The target is a DUF1843 domain-containing protein from Streptomyces, possibly a single domain of it: MSVDTSAAHQPLYDPAIDGDAYVPPLDTAIRLARKALTDKATANIHDHTEMLKAAVTLELHLRALVAAFDKEASR

The starting binder is a 117-residue nanobody (VHH): EVQLVESGGGLVQPGGSLTLSCAASGFTFRNAVMAWYRQAPGKKRELVAFIKPSGNTYYMDSVKGRFTISRDNAKNSVYLQMNSLRAEDTAVYYCAALKWWDGDDSWGQGTLVTVSS

Backbone model:
Amino acid sequence: MSVDTSAAHQPLYDPAIDGDAYVPPLDTAIRLARKALTDKATANIHDHTEMLKAAVTLELHLRALVAAFDKEASR
Amino acid sequence: EVQLVESGGGLVQPGGSLTLSCAASGFTFRNAVMAWYRQAPGKKRELVAFIKPSGNTYYMDSVKGRFTISRDNAKNSVYLQMNSLRAEDTAVYYCAALKWWDGDDSWGQGTLVTVSS
């Protein structure tokens, strides 16, 4: 049975766990990032859960977009 | 054509355990952030936990240390292990994909968890 020791700090991104993510094609990454911006534009800044969800979603798609751009640039 | 089918709910005593399962189809599961939400009577649906495609997990404070979210990408499934259950955990639990095809409206039917003496 695990003991919860994560209350003090849990990073949004952990390169040891998150660093091997799928990199979509650039046109797909752009489309998903635009949708994430649209979908999270109405998130309630005073709602912790909505902000957490927005932060995770936006970080995920921004990282995927940068990775997709870098992959295209290295061709 | 996204389908999310929850199962495993039931009646348990305080301190008990349940494992919820969610079978997913109609999207690329391995690329999605998967989540469990719950809705108690008269309350708003609230996030319980989510798991990134990488397997990295996040929990709301009220369930940390008691609940564990996991995924099996080969089976297109996400799970919620619930331990040390309390009366306040009584709710309908919903599986969701946090992809941006309007996943909030694509929830499954939910599975009821009742924690009662």

The site combines two kinds of target surface. Near the N-terminus, a loop containing Q10, P11 and L12 leads into I17, D18 and Y22. Further along, a helical stretch presents T49, L52, K53, V56, T57, L60 and H61. Numbering is sequential along each chain and follows no antibody scheme.

All structures and outcomes here are computed predictions, with no binding measurements behind them. Each trial is made from, and compared with, the best design so far, called the parent.

Problem 1. How does the starting nanobody respond to G55->N and Y58->R, both in CDR2?

Solution. The variant scores below the parent. Binder G55 only grazes target I17, whereas Y58 rests against target Q10 and hydrogen-bonds to the backbone of P11 and L12. The variant cannot be placed reliably, so its contacts are unknown, and neither mutation can be singled out.

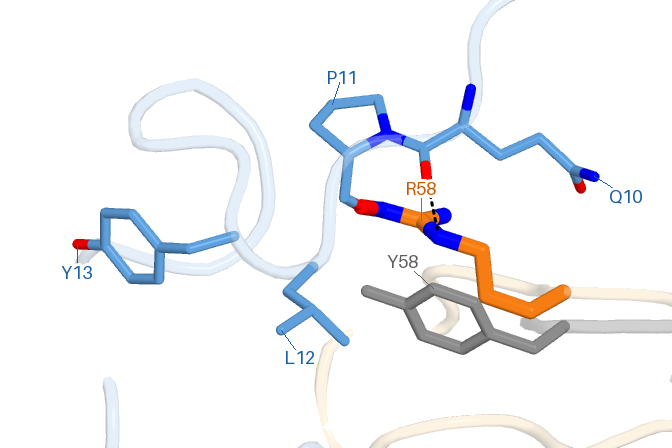
Y58->R beside target Q10, P11, L12 and Y13, with the old side chain gray, the new one orange and the target's residues blue. Dashes in these pictures mark polar contacts in a single prediction; only those that persist from model to model count as bonds in the text.

Problem 2. What does Y58->N do on its own?

Solution. Predicted affinity falls. There is again no trustworthy model of the complex, but asparagine may be too short to reach the target loop as tyrosine does.

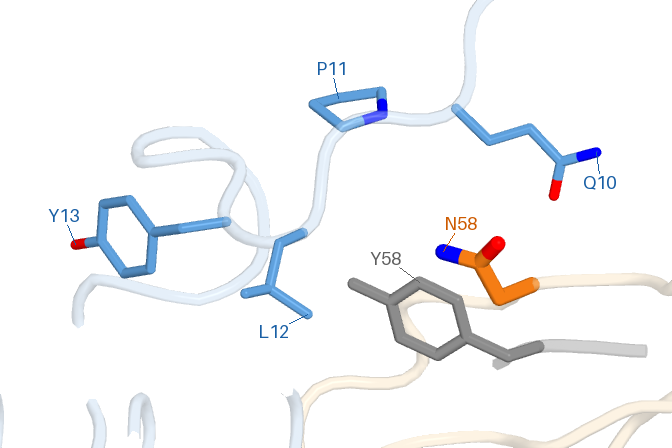
Y58->N beside target Q10, P11, L12 and Y13.

Problem 3. In CDR3, L98->W exchanges an aliphatic side chain for a larger aromatic one. What follows?

Solution. Predicted affinity rises sharply, and W98 is carried forward. Leucine lies against target K53 alone, while tryptophan covers K53, V56 and T57. Its broad ring probably suits the surface formed by the lysine's carbon chain and the nearby methyl groups.

The rest of CDR3 also engages. Binder W100 gains contact with target L60 and a backbone hydrogen bond to H61, and binder W101 reaches target L32. These gains apparently outweigh losing binder Y37's hydrogen bond to target K53 and binder S54's contact with target I17.

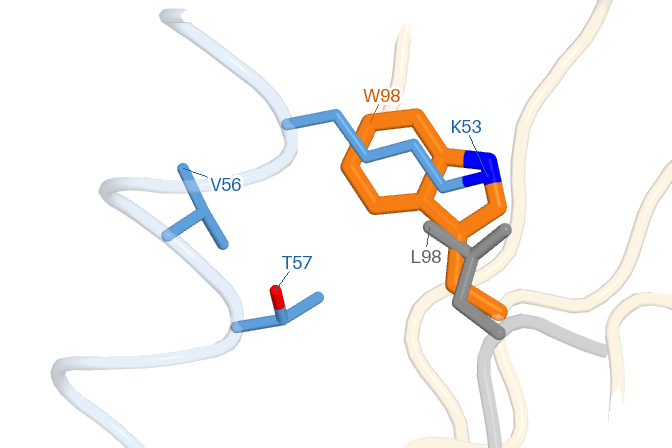
L98->W with target K53, V56 and T57.

Problem 4. What is the effect of T57->I in CDR2?

Solution. The mutation is predicted to be deleterious. Either residue hydrogen-bonds to target Q10 through its backbone, but neighboring binder Y58 loses its contacts with target Q10, P11 and L12 and lies against L52 instead. The cost therefore seems indirect, and a new salt bridge from binder K52 to target E59 does not offset it.

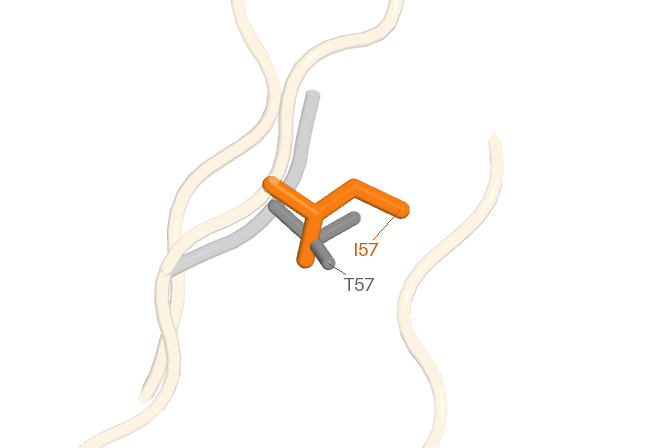
T57->I, with no target residue near enough to be drawn.

Problem 5. How does S54->T in CDR2 fare together with W98->S in CDR3?

Solution. This pair scores far below the parent. Binder T54 keeps serine's hydrogen bond to target D18 and adds contact with I17 and A21. Binder S98, however, has no lasting contact where tryptophan covers the helix. Losing the ring is the likelier cause, although the trial does not separate the mutations.

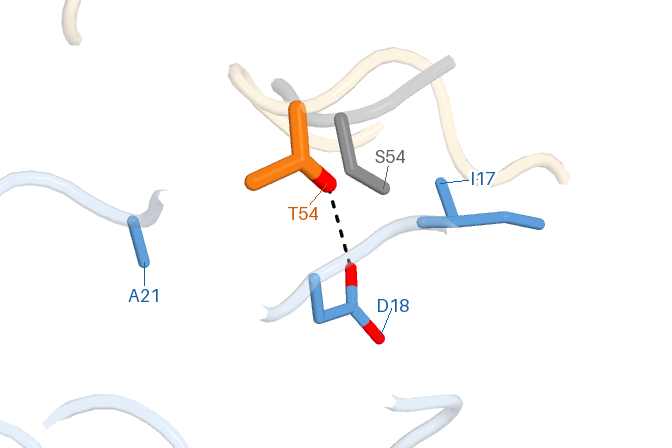
S54->T with target I17, D18 and A21.

Problem 6. With W98 in the parent, what does Y58->R do alone?

Solution. It is predicted to weaken binding. Arginine retains tyrosine's contact with target Q10 and its hydrogen bond to the P11 backbone, but lacks the bond to L12. That loss may contribute, though it need not be the whole explanation.

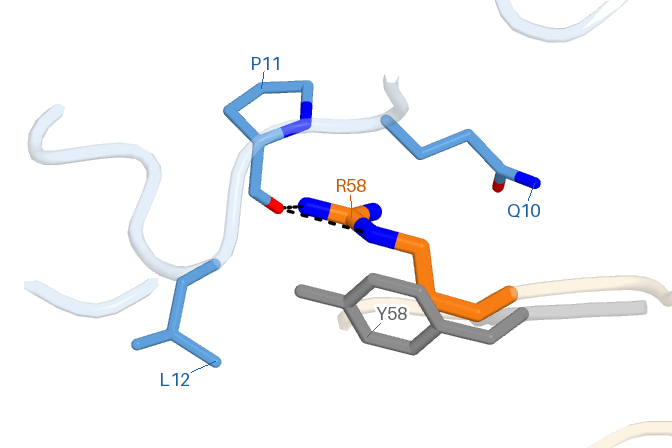
Y58->R with target Q10, P11 and L12.

Problem 7. What happens when K52->R in CDR2 accompanies W98->L?

Solution. Predicted affinity falls steeply. Binder R52 keeps the hydrogen bond to the target L12 backbone, but its salt bridge is to target E59 instead of D18. Binder L98 merely brushes target T57, and binder Y58 loses its hydrogen bonds to the target loop. Given trial 3, the return to leucine probably explains much of the drop.

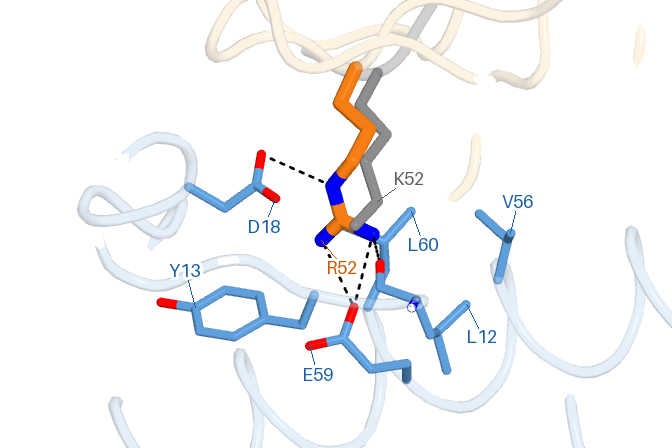
K52->R among target L12, Y13, D18, V56, E59 and L60.

Problem 8. N56->V puts a branched, nonpolar side chain in CDR2. How does it compare?

Solution. The mutation is predicted to be strongly deleterious. Asparagine touches target I17 and D18 and hydrogen-bonds to D18, while valine keeps only I17. Binder Y58 also loses its hold on target Q10, P11 and L12. The amide may thus both partner the aspartate and help position CDR2.

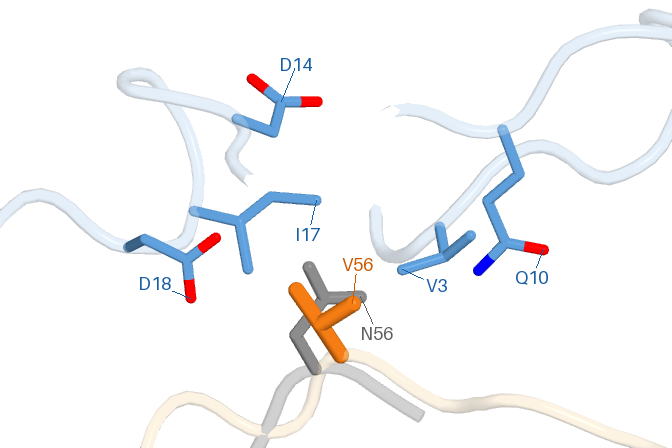
N56->V with target V3, Q10, D14, I17 and D18.

Problem 9. What results from combining Y58->N with W98->F?

Solution. The combination scores far below the parent. It yields no dependable binding arrangement, so the fate of the parent's loop and helix contacts is unknown. Since Y58->N is unfavorable alone in trial 2, this does not show how well phenylalanine substitutes for tryptophan.

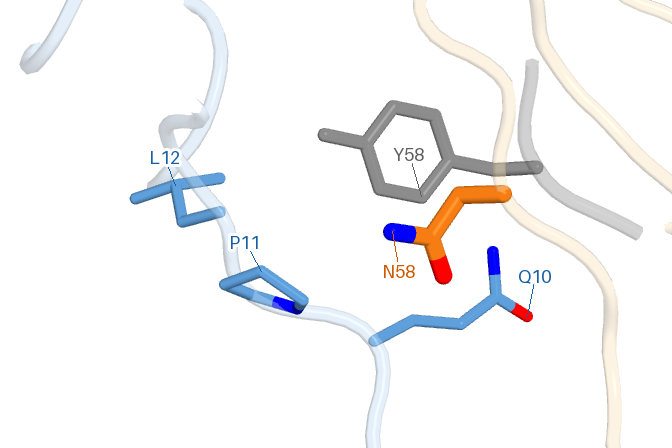
Y58->N with target Q10, P11 and L12.

Problem 10. How do the CDR2 mutations K52->F and Y58->Q perform together?

Solution. They are predicted to weaken binding. Binder F52 sits against target L12 and V56, but its ring cannot reproduce lysine's salt bridge to D18 or hydrogen bond to the L12 backbone. Binder Q58 only skims the loop that tyrosine bonds to, and binder N56 loses its hydrogen bond to target D18. Nonpolar contact seems a poor exchange for this polar network.

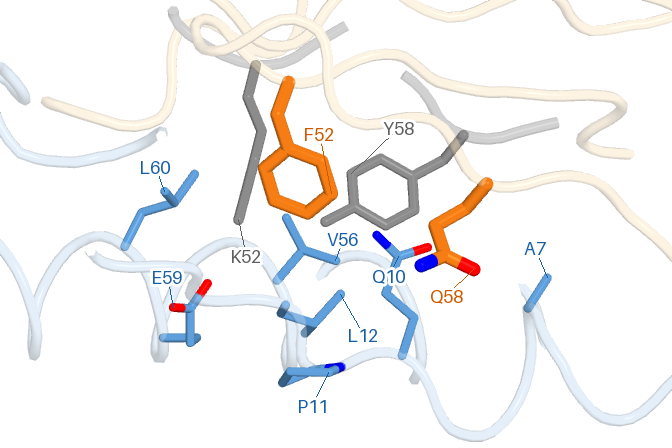
K52->F and Y58->Q with target residues including Q10, P11, L12 and V56.

Problem 11. What comes of N31->M in CDR1 along with Y58->K?

Solution. The pair is predicted to strengthen binding, and both mutations join the parent. Binder M31 settles against target Y22, which asparagine hardly reaches, and a flexible thioether generally suits an aromatic ring. Binder K58 keeps the contact with target Q10 and the bond to the P11 backbone, though not the bond to L12. Binder Y59 and K64 now engage target Q10 too, and binder S54 regains target I17.

Neither mutation is tested alone, so neither gets sole credit. K58 makes the same contacts as the unfavorable R58 of trial 6, so those contacts do not explain the gain.

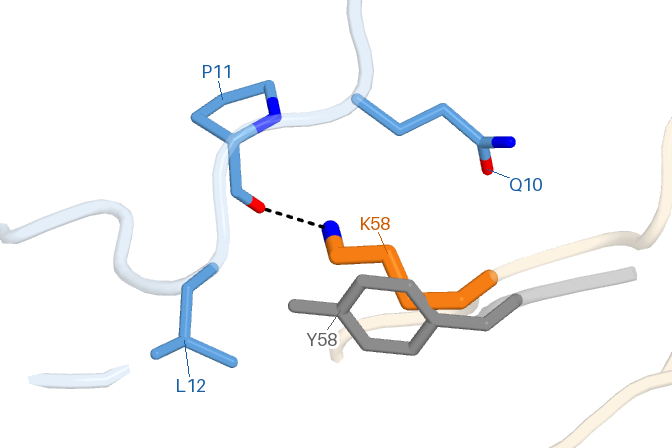
Y58->K with target Q10, P11 and L12.

Problem 12. What does enlarging a CDR2 ring through Y59->W do?

Solution. It is predicted to be neutral. Tryptophan preserves the backbone hydrogen bond to target Q10, lies against D4, T5, A7 and Q10, and bonds to the T5 backbone, while binder K64 loses target Q10. Contacts so near the target's N-terminus may be worth little if that segment is mobile. The parent keeps Y59.

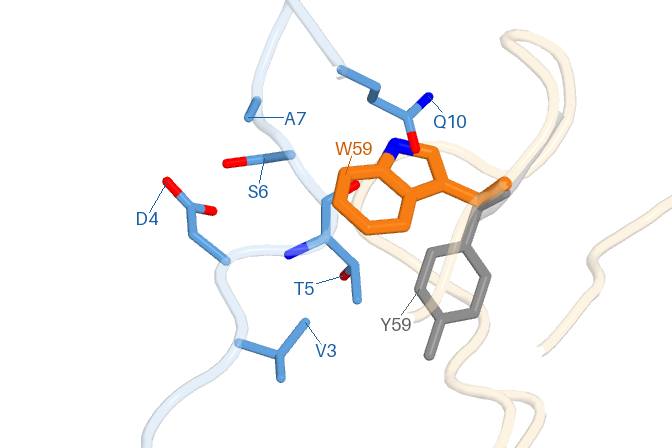
Y59->W with target V3, D4, T5, S6, A7 and Q10.

Problem 13. S54->G removes a CDR2 side chain. What is the result?

Solution. Predicted affinity is about the same, and S54 stays. Serine touches target I17 and D18 and hydrogen-bonds to D18, whereas glycine scarcely meets I17. Binder W101 also loses target Y22, P24 and L32. The contacts do not explain why these losses cost so little.

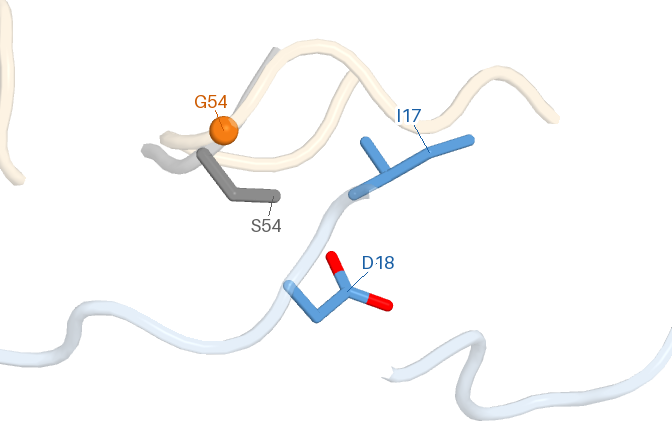
S54->G with target I17 and D18.

Problem 14. How does W100->F in CDR3 compare with the parent?

Solution. It scores below the parent. Phenylalanine still meets target L60 and H61, but the contact with target T57 and the backbone hydrogen bond to H61 disappear. Binder W98 loses target T57 as well, suggesting that the larger ring at 100 helps seat CDR3 along the helix.

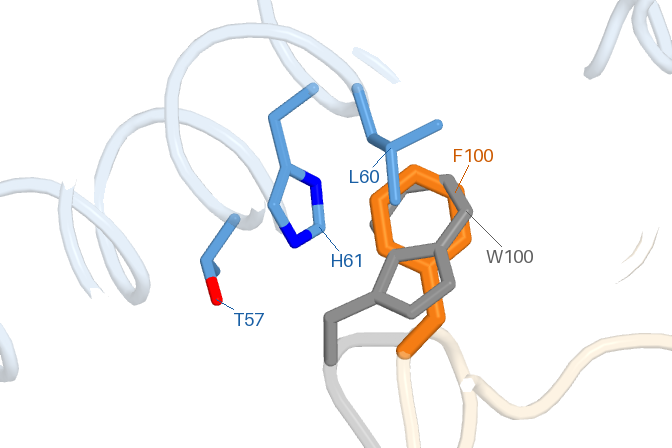
W100->F with target T57, L60 and H61.

Problem 15. What is the joint effect of S54->N and W98->L?

Solution. A large fall in predicted affinity follows. No reliable complex emerges to show what becomes of the contacts with target I17, D18 and the helix. Leucine at binder position 98 is the main suspect in light of trial 3, but N54 may contribute.

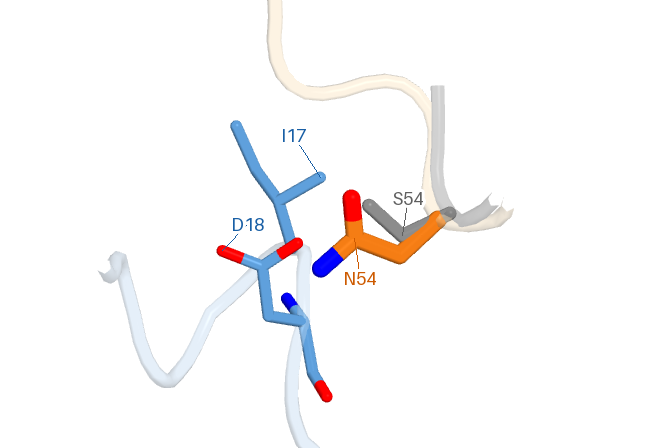
S54->N near target I17 and D18, with the variant laid onto the parent's pose.

Problem 16. What if binder position 54 becomes aromatic, through S54->F?

Solution. The variant scores about level with the parent and is not retained. Phenylalanine lies against target D18 and G19, giving up serine's hydrogen bond and its contact with I17. Together with the glycine result, this suggests that the serine hydroxyl is dispensable.

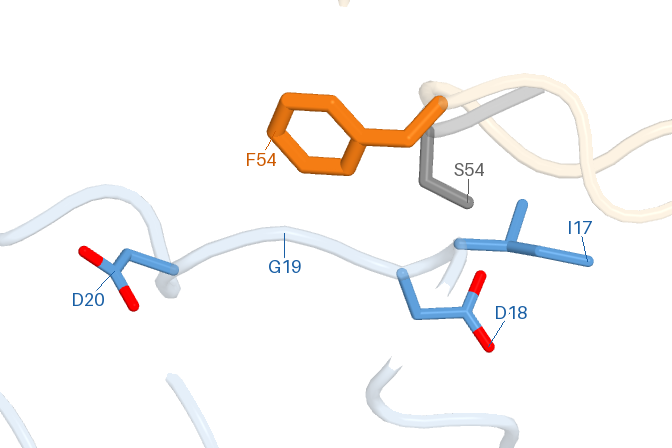
S54->F with target I17, D18, G19 and D20.

Problem 17. K58->Q replaces a charge in CDR2 with an amide. How does it fare?

Solution. The change is predicted to be deleterious. Glutamine preserves lysine's contacts with target Q10 and P11 and even adds a hydrogen bond to the Q10 backbone, so local contacts do not explain the result. The cost may lie elsewhere, as binder K64 loses target Q10 and binder W101 loses target Y22 and P24.

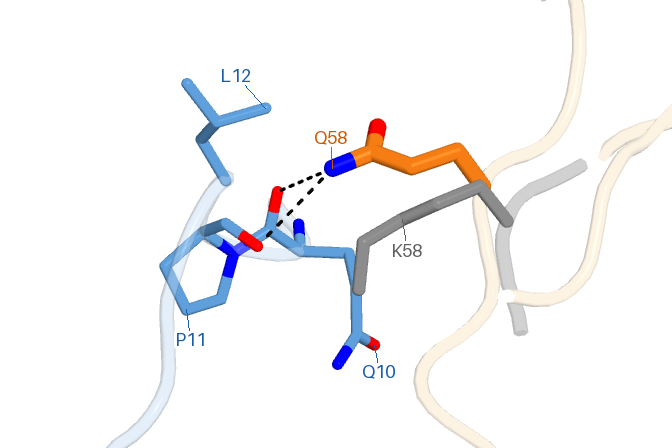
K58->Q with target Q10, P11 and L12.

Problem 18. What do S54->R and K58->I do in combination?

Solution. Predicted affinity hardly moves, and the parent stands. Binder R54 still touches target D18 but hydrogen-bonds to the D20 backbone instead. Binder I58 loses the bond to target P11 and only grazes Q10. Binder Y59 and K64 release target Q10, while binder T57 gains a backbone bond to it. The mutations may each be neutral or may offset one another.

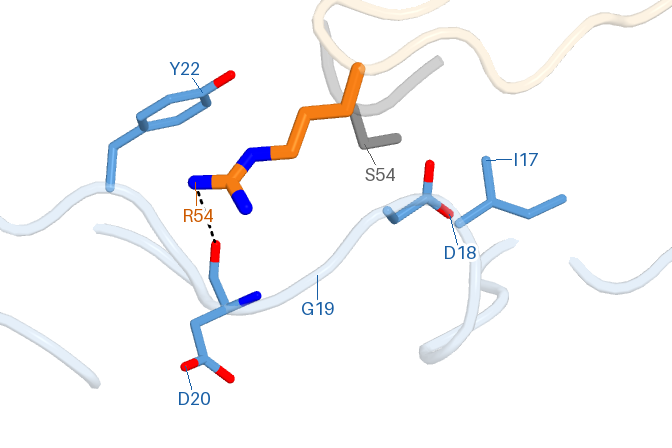
S54->R with target I17, D18, G19, D20 and Y22.

The best design overall is that of trial 11, which carries N31->M, Y58->K and L98->W. It scores far above the start, and its interface is predicted with confidence.

Its sequence is: EVQLVESGGGLVQPGGSLTLSCAASGFTFRMAVMAWYRQAPGKKRELVAFIKPSGNTKYMDSVKGRFTISRDNAKNSVYLQMNSLRAEDTAVYYCAAWKWWDGDDSWGQGTLVTVSS

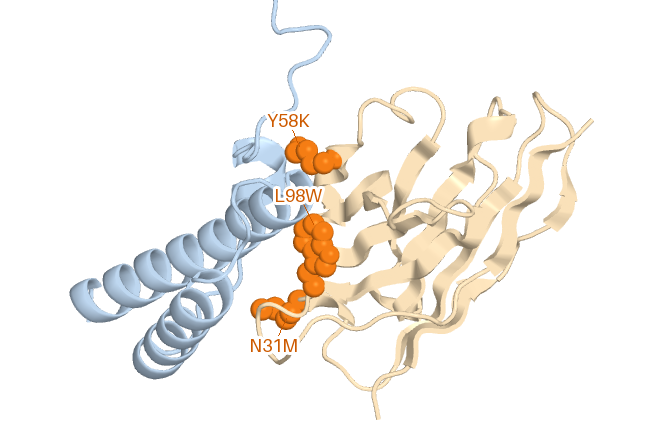
The whole final complex, with the target pale blue, the binder pale orange and the side chains from N31->M, Y58->K and L98->W as orange spheres.

Against this target, the predictions most clearly favor large aromatic side chains in CDR3. Binder W98 covers target K53, V56 and T57, and binder W100 continues along T57, L60 and H61. Every variant that shrinks either ring scores below its parent. Binder F50 and W101 add nonpolar contact in the model, though neither is varied.

In CDR2, the predictions favor polar partners for target D18 and the nearby loop backbone: lysine at binder position 52 and asparagine at 56, with threonine retained at 57. At 58, lysine does best when accompanied by methionine at 31, which meets target Y22. As single changes there, arginine and asparagine score below tyrosine, and glutamine below lysine.

The changes to avoid, on these predictions, are smaller residues at binder positions 98 and 100, branched nonpolar residues at 56 and 57, and probably loss of the charge at 52. Position 54 tolerates residues as different as glycine and phenylalanine, and extending position 59 toward the target's N-terminus adds contacts without raising predicted affinity.